# Mutating a nanobody against an OsmC-like protein

The target is an OsmC-like protein from Acholeplasma.

Target sequence: MNPAYKTIITNENGINGSVTADNGFTVQVAPVKGADLEHTNPEQLIGASWATCLNATIYSILKLKQLDNKARVRVEVLLFTHEKTGYRFELHAKAAIENMPFDEVKAIVEHADKFCPVSKLVSGRQGVTLEVEAY

Starting nanobody, numbered sequentially along the chain: QVQLQESGGGLVQPGGSLRLSCAASGSLSDISLMGWYRQTPGNQRELVATISYEGTKKYADSLKGRFTISRENAENTVYLQMNSLKPEDTAIYYCKYTGLSGYFKTVDYWGQGTQVTVSS

A model of the two together, with the target as the first chain:
């Protein structure tokens, strides 16, 4: 089976410097201690990835239902440290759809979770959750 | 895979009515949009009406309420009731089914079309 899309992301600088996609898209990274408006980090990148993917899937479902409600996905990314096990992330996504009953929002978000490829990569892992919230 | 079969087209006098039907089969979903489009020679297909699985309808502004779309989910069929037909409604009418194929991507399936001719 051939992929529908391929991109290559390269980091040659570790935590400080540029990370570049094969089409020229570039971001700058720094450790969380040195983060600013011009530098990102793995925490922000993984959170942005899931927020984008899940909300895009939600909007596709809304479009097929011919609804124009506003949707929002927030992803809380937590970095934990432990002497024996090292670093780990927790990811906690919260999705909302404005002006919609809670049970309907939950149904749409659950469908989106099944189709979102980032959700497929992270769902079921310890410390990874998805919940519905009020807008 | 989704297959669509249109029916109900034909020749009708101005002011008459027709009801188009489109039966869908294959890998169908309750997250789906069905609709009708029409095309005259030399022109692009134009939207006539769409309807969600839940029954939310949209119509092209120019049709002024003469057409009604409906959907029977138990039969996987969409209908277009066309009333007060005018010669300018003469076109090939196509059924369309749109489903979710991945994140932010959709997939479209089209029927072969059914001819509607409004002429004295």
């Amino acid at each position: 089976m051939n992929p529908a899309y391929k991109t290559i992301i390269t980091n040659e600088n570790g935590i400080n410097g540029s990370v570049t996609a094969d089409n020229g898209f570039t971001v700058q990274v720094a450790p969380v201690k040195g983060a600013d408006l011009e530098h990102t980090n793995p925490e922000q990148l993984i959170g942005a990835s899931w927020a984008t993917c899940l909300n895009a899937t939600i909007y596709s479902i809304l479009k097929l239902k011919q609804l124009d409600n506003k949707a929002r996905v927030r992803v809380e990314v937590l970095l934990f440290t432990h002497e024996k096990t090292g670093y780990r992330f927790e990811l906690h996504a919260k999705a909302a759809i404005e002006n919609m009953p809670f049970d309907e929002v939950k149904a749409i978000v659950e469908h989106a979770d099944k189709f979102c490829p980032v959700s497929k990569l992270v769902s079921g892992r310890q410390g990874v959750t998805l919940e519905v919230e009020a807008y | 895979q989704v297959q669509l079969q249109e029916s109900g087209g034909g020749l009708v006098q101005p002011g008459g009515s027709l009801r188009l039907s489109c039966a869908a089969s294959g890998s169908l979903s309750d997250i789906s949009l069905m609709g009708w489009y029409r095309q005259t020679p030399g022109n692009q297909r134009e939207l006539v009406a769409t309807i969600s699985y839940e029954g939310t309808k949209k119509y092209a502004d120019s049709l002024k309420g003469r057409f009604t779309i409906s959907r029977e989910n138990a039969e996987n069929t969409v209908y277009l009731q066309m009333n007060s037909l005018k010669p300018e409604d003469t076109a090939i009418y196509y059924c369309k089914y749109t489903g979710l194929s991945g994140y932010f991507k959709t997939v479209d399936y089209w029927g072969q079309g059914t001819q509607v001719t409004v002429s004295s």

All structures and outcomes here are computational predictions, untested by experiment.

## L33→S + T50→L

L33→S + T50→L is predicted to impair binding severely. In the parent sequence, here the starting nanobody, L33 in CDR1 rests against target L64 and Q66, while T50 in CDR2 hydrogen-bonds to Q66. Serine gives up hydrophobic bulk and leucine lacks threonine's hydroxyl, so either could be responsible. The variant finds no reliable pose.

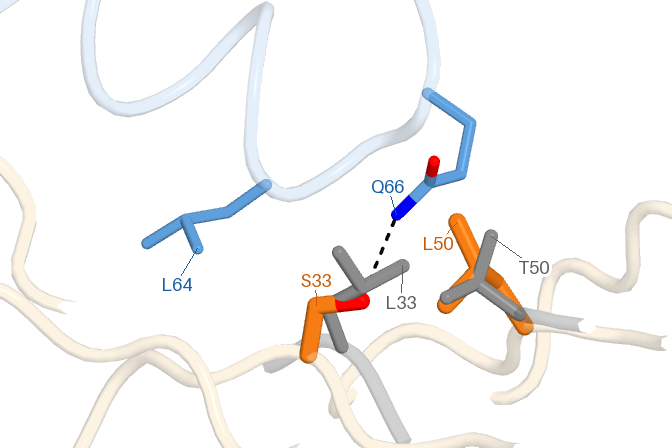
L33→S + T50→L beside target L64 and Q66, with old side chains gray, new ones orange and target residues blue. Dashes in these pictures mark polar contacts in a single prediction; the description keeps to bonds found in a majority of the models.

## L33→M + Y103→K

With L33→M + Y103→K, predicted affinity falls sharply. Y103 in CDR3 lies against target C53, T57 and P117, an uncharged patch that may not welcome lysine. Methionine keeps position 33 greasy but changes its shape. Without a dependable model of the complex, these remain guesses.

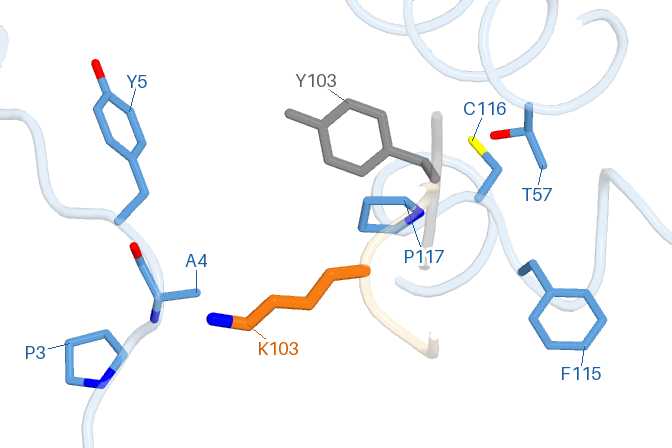
Y103→K laid onto the parent pose, near target T57, F115 and P117.

## I31→V + L33→Y

The predicted effect of I31→V + L33→Y is strongly negative. I31 in CDR1 nestles among target I61, L64 and H111. Valine shortens that reach, while tyrosine may crowd the space beside L64 and Q66. The docking becomes uncertain.

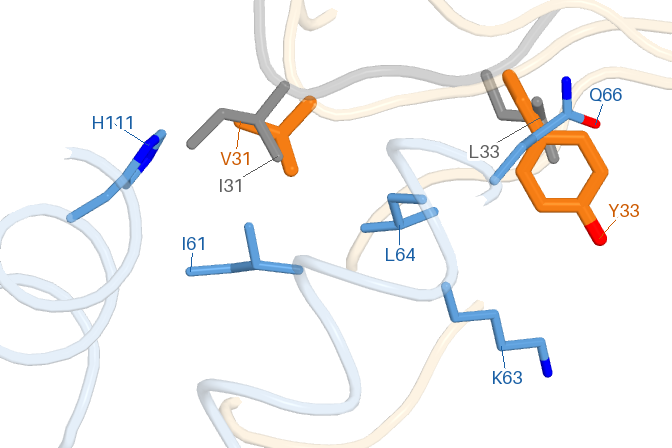
I31→V + L33→Y with target I61, L64, Q66 and H111.

## T56→D + Y103→F

T56→D + Y103→F leaves predicted binding about the same. In CDR2, D56 keeps threonine's backbone hydrogen bond to target Q66 and replaces its packing there with another hydrogen bond. F103 leaves the tyrosine's partners for target A4. With no gain, the parent sequence stays.

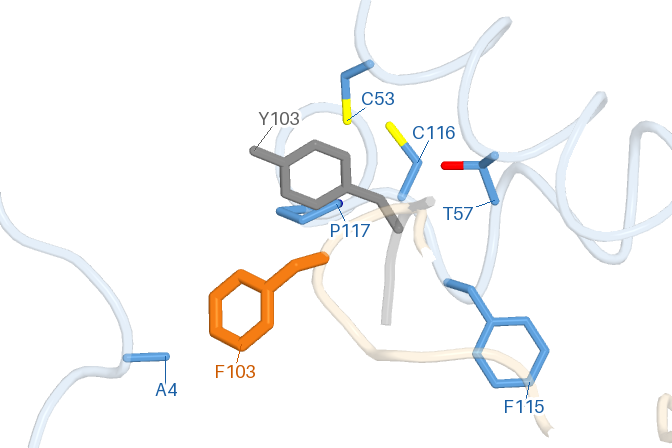
Y103→F with target A4, C53, T57 and P117.

## L33→Q + I51→S

The modelled interaction gets weaker with L33→Q + I51→S. Q33 still meets target Q66 but loses L64, plausibly because an amide is a poor partner for leucine. Position 51 only grazes Q66 before and after, though serine could also unsettle the nanobody's own packing.

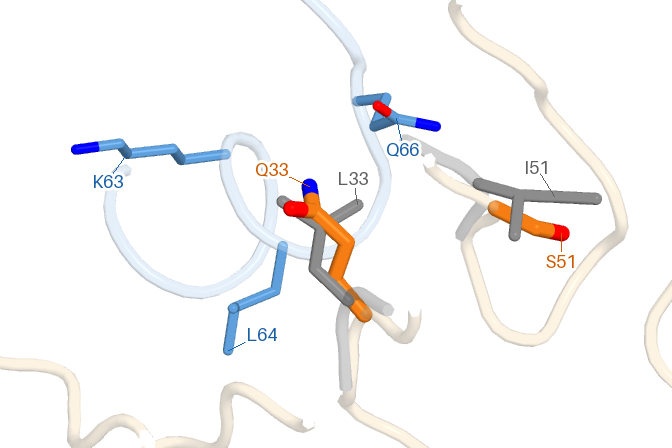
L33→Q + I51→S beside target K63, L64 and Q66.

## T56→D + F104→N

Predicted affinity hardly moves with T56→D + F104→N. D56 again makes its extra hydrogen bond to target Q66. In CDR3, the backbone bond from F104 to target S60 disappears, and N104 merely brushes target A56 and S60. A gain and a loss may cancel, or both may be minor.

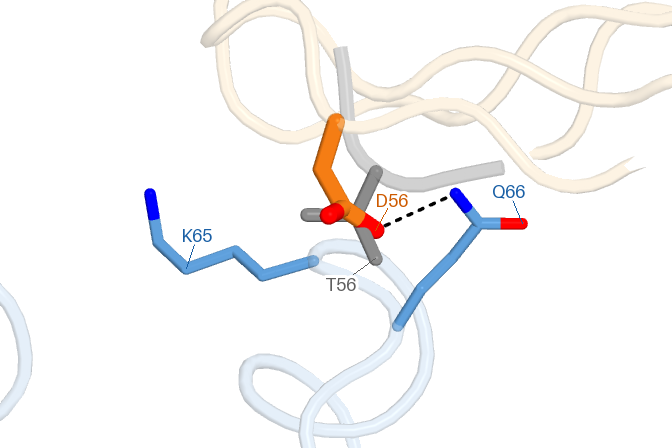
T56→D with target K65 and Q66.

## T56→R + K105→F

T56→R + K105→F is predicted to boost binding. R56 keeps the backbone bond to target Q66, and its long, positive side chain reaches further: it hydrogen-bonds to the target's K65 backbone, lies along L67 and forms a salt bridge with E104. In CDR3, K105 only skimmed target S60, and F105 makes no lasting contact. Binder Y103 also shifts from target C53 to A4.

The contacts point to arginine, although an indirect contribution from F105 cannot be excluded. Both mutations enter the parent sequence.

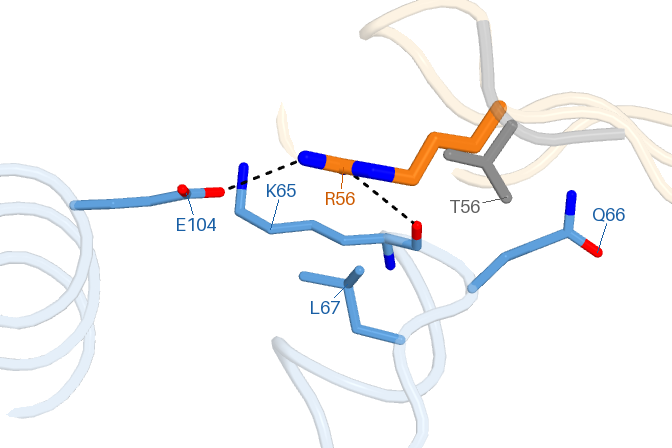
T56→R with target K65, Q66, L67 and E104.

## E54→D + R56→H

E54→D + R56→H is predicted to diminish binding relative to the new parent sequence. D54 in CDR2 preserves glutamate's salt bridge to target K65, but the shorter, mostly neutral H56 scarcely reaches K65 and Q66. Losing arginine's network is the likelier cost, despite a new hydrogen bond from binder T106 to target K63.

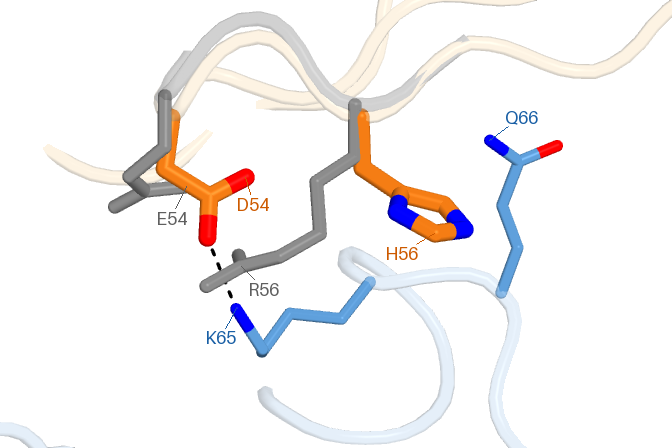
E54→D + R56→H near target K65 and Q66, with the old binder laid onto the new pose.

## S52→Q + Y103→N

The modelled interaction gets much weaker with S52→Q + Y103→N. S52 in CDR2 sits against target K65, where glutamine may not fit, and asparagine removes the ring that met target A4. No convincing pose emerges to tell these effects apart.

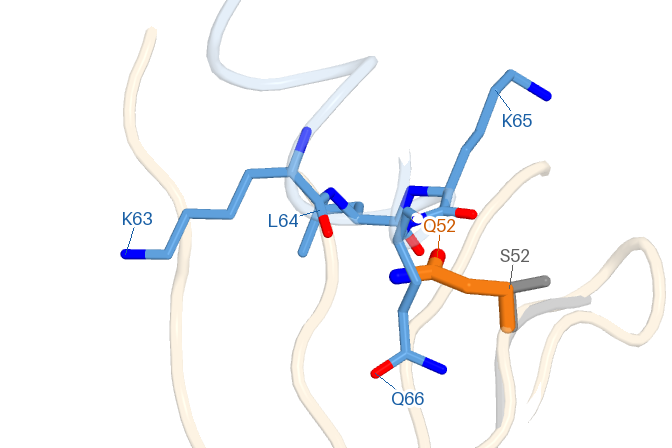
S52→Q laid onto the parent pose, beside target L64, K65 and Q66.

## I31→R + L100→F

For I31→R + L100→F, the predicted effect is roughly neutral. R31 loses target I61 and H111 and only glances off L64. In CDR3, F100 keeps leucine's contacts with target S60, I61 and L64 but drops F115. Binder Y103 leaves target A4, while T106 gains S60 and a hydrogen bond to K63. That may compensate, but the contacts do not fully explain the tolerance. Neither mutation is kept.

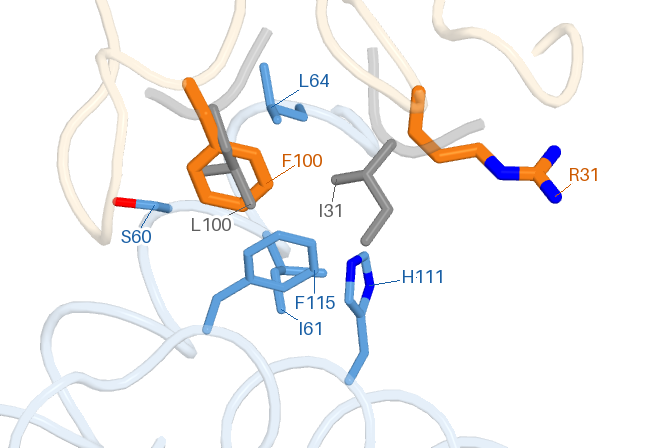
I31→R + L100→F among target S60, I61, L64, H111 and F115.

## L33→F + R56→Y

Predicted affinity falls steeply with L33→F + R56→Y, and the nanobody has no well-defined placement. Phenylalanine may be too bulky beside target L64 and Q66, and tyrosine cannot reproduce arginine's salt bridge to target E104.

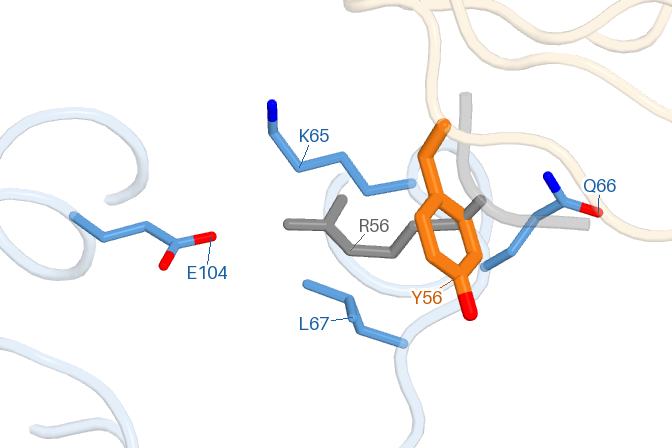
R56→Y with target K65, Q66, L67 and E104.

## E54→D + T106→R

E54→D + T106→R is predicted to impair binding. R106 in CDR3 keeps threonine's contact with target L64, adding K63 and a hydrogen bond to S60, and binder Y53 now meets target K65. However, D54, while still paired with K65, sits close to the negative target E104. Binder R56 loses its bond to the K65 backbone and approaches that lysine's positive charge, and Y103 loses target A4. The repulsions probably outweigh the additions.

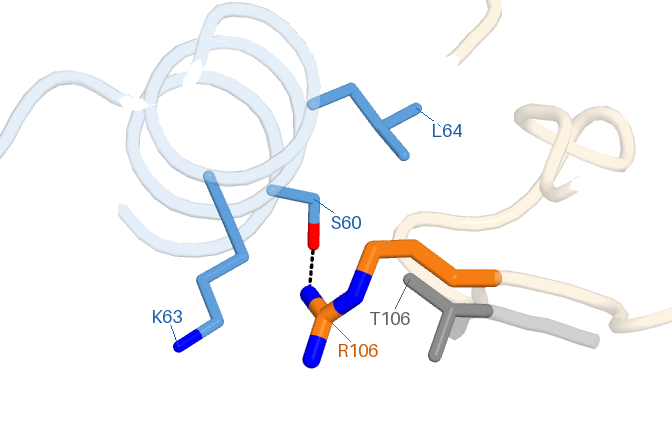
T106→R with target S60, K63 and L64.

## I31→L + S52→T

The predicted effect of I31→L + S52→T is negative. L31 retains target I61 and H111 but trades L64 for F115, while T52 touches target Q66 as well as K65. Binder R56 loses its backbone bond to Q66 and Y103 loses target A4, although T106 gains a bond to K63. Even conservative changes seem able to disturb the fit.

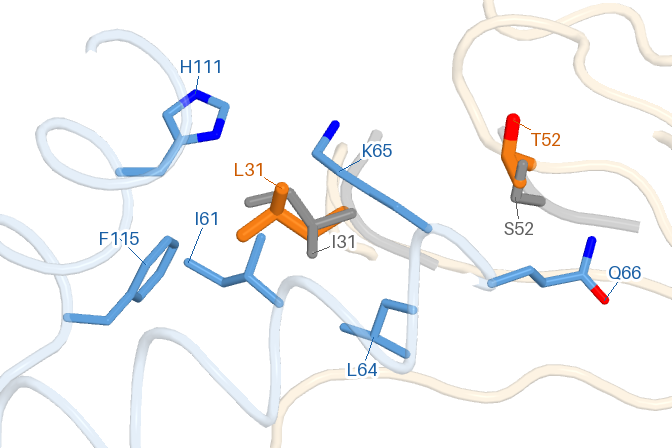
I31→L + S52→T with target I61, L64, K65, Q66 and F115.

## E54→W + L100→Q

E54→W + L100→Q is predicted to diminish binding greatly. Tryptophan removes the charge paired with target K65, and glutamine brings a polar group to where leucine lay against target S60, I61, L64 and F115. Either might explain why no credible pose remains.

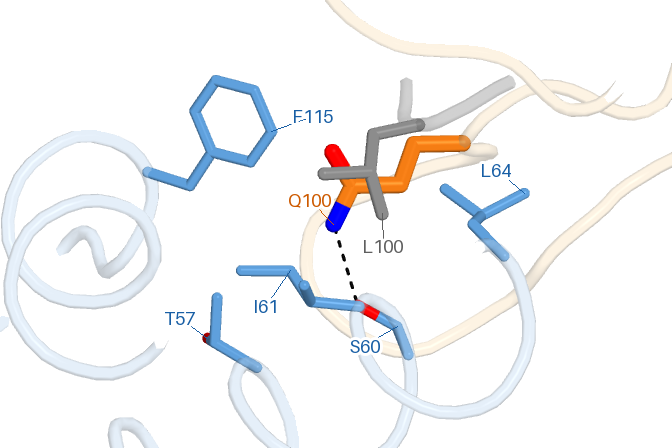
L100→Q with target S60, I61, L64 and F115.

## E54→H + K58→R

With E54→H + K58→R, the modelled interaction weakens. H54 exchanges the salt bridge to target K65 for a hydrogen bond. R58 in CDR2 keeps lysine's packing against target Q66 and adds a bond to its backbone and a salt bridge to target D68. Since the design still loses ground, the charge at 54 may matter more than these additions.

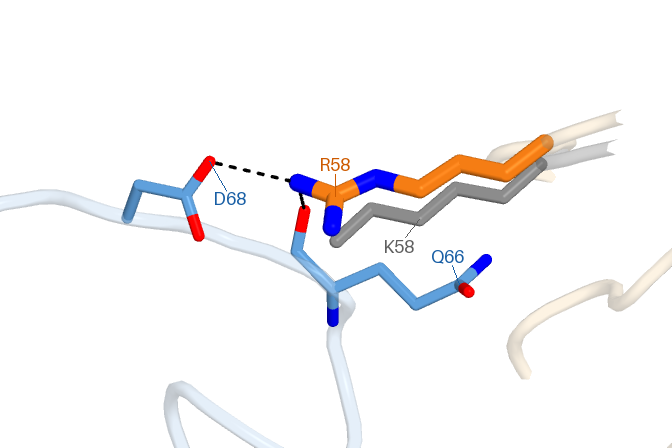
K58→R with target Q66 and D68.

## L33→S + I51→K

L33→S + I51→K brings a large fall in predicted affinity and leaves the binding mode unresolved. Serine again removes the leucine that covers target L64 and Q66. I51 hardly meets Q66, so any harm from lysine may arise within the nanobody.

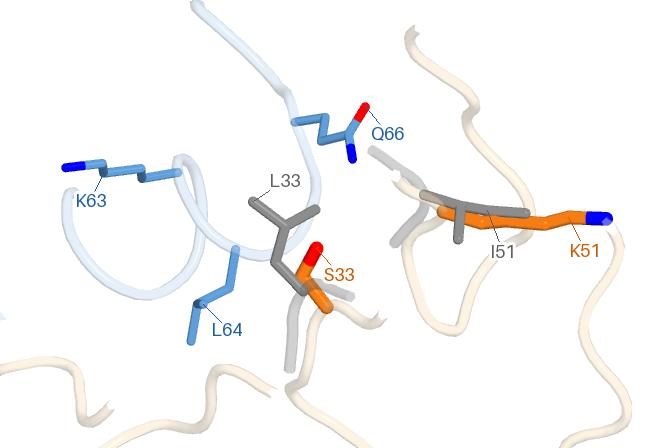
L33→S + I51→K near target K63, L64 and Q66.

## S52→Y + G99→S

The predicted effect of S52→Y + G99→S is heavily negative, with no trustworthy pose. G99 in CDR3 makes only marginal contact with target L64, though serine could alter the loop. Tyrosine is far larger than the serine beside target K65, and crowding would fit the earlier designs that enlarged position 52.

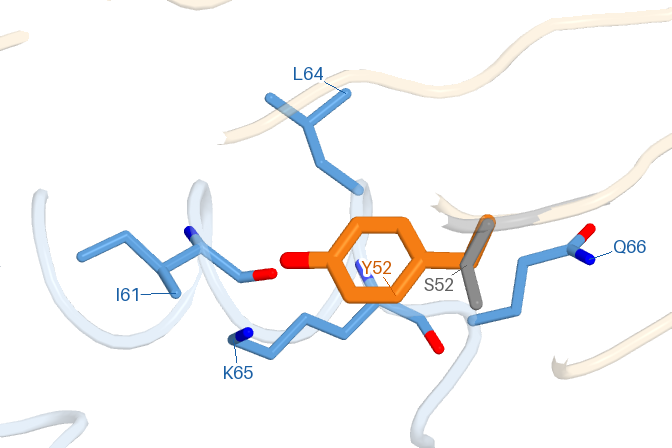
S52→Y laid onto the parent pose, near target L64, K65 and Q66.

## G99→T + Y103→G

G99→T + Y103→G is predicted to improve binding. T99, like the glycine before it, only brushes target L64. G103 gives up tyrosine's contact with target A4 and makes a backbone-to-backbone hydrogen bond with target F115. Glycine's small size and flexibility may let the loop approach in a way that larger residues do not, though T99 could also help shape it. Both mutations are kept.

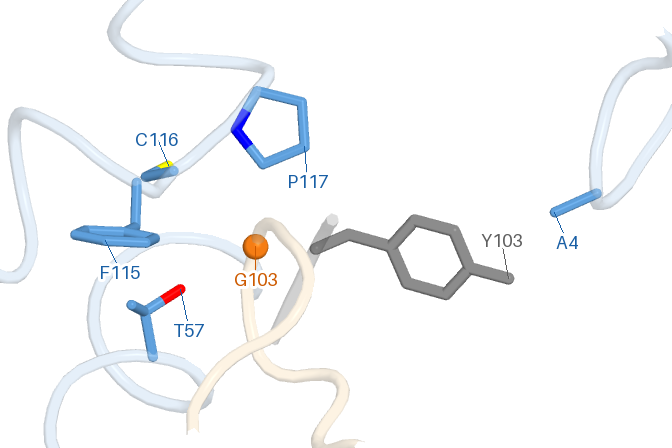
Y103→G with target A4, T57, F115, C116 and P117.

## What this target wants from a binder

The best design carries T56→R + G99→T + Y103→G + K105→F. Its predicted binding is far better than that of the starting nanobody, and its interface is modelled with moderate confidence.

Final sequence: QVQLQESGGGLVQPGGSLRLSCAASGSLSDISLMGWYRQTPGNQRELVATISYEGRKKYADSLKGRFTISRENAENTVYLQMNSLKPEDTAIYYCKYTTLSGGFFTVDYWGQGTQVTVSS

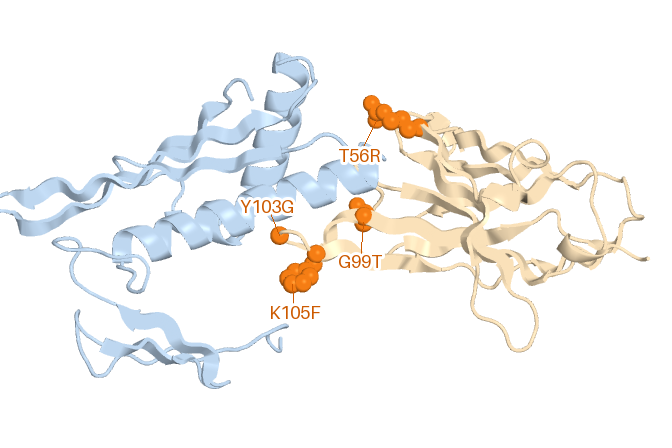
The final complex, target pale blue and binder pale orange, with side chains that differ from the start as orange spheres.

The predictions favor aliphatic cover for the target's helical patch of I61, L64 and F115, supplied by binder I31, L33 and L100, with T98 and T106 alongside. Leucine looks especially important at 33: every design replacing it fares worse, although each carries a second mutation. Positions 31 and 100 tolerate at least one paired change.

Around target K65 and Q66, the predictions favor polar partners in CDR2: T50 to hydrogen-bond with Q66, a small serine at 52, glutamate at 54 to pair with K65, and a long arginine at 56. In the final model, R56 holds the K65 backbone, Q66 and L67, but its salt bridge to target E104 is no longer seen, so that pairing may be dispensable.

In CDR3, they favor backbone hydrogen bonds, from G103 to target F115 and from F104 to target S60, with F104 also resting against target A56 and T57. The changes to avoid appear to be replacing L33, enlarging S52, giving up E54 or R56, and bringing like charges together near target K65 and E104.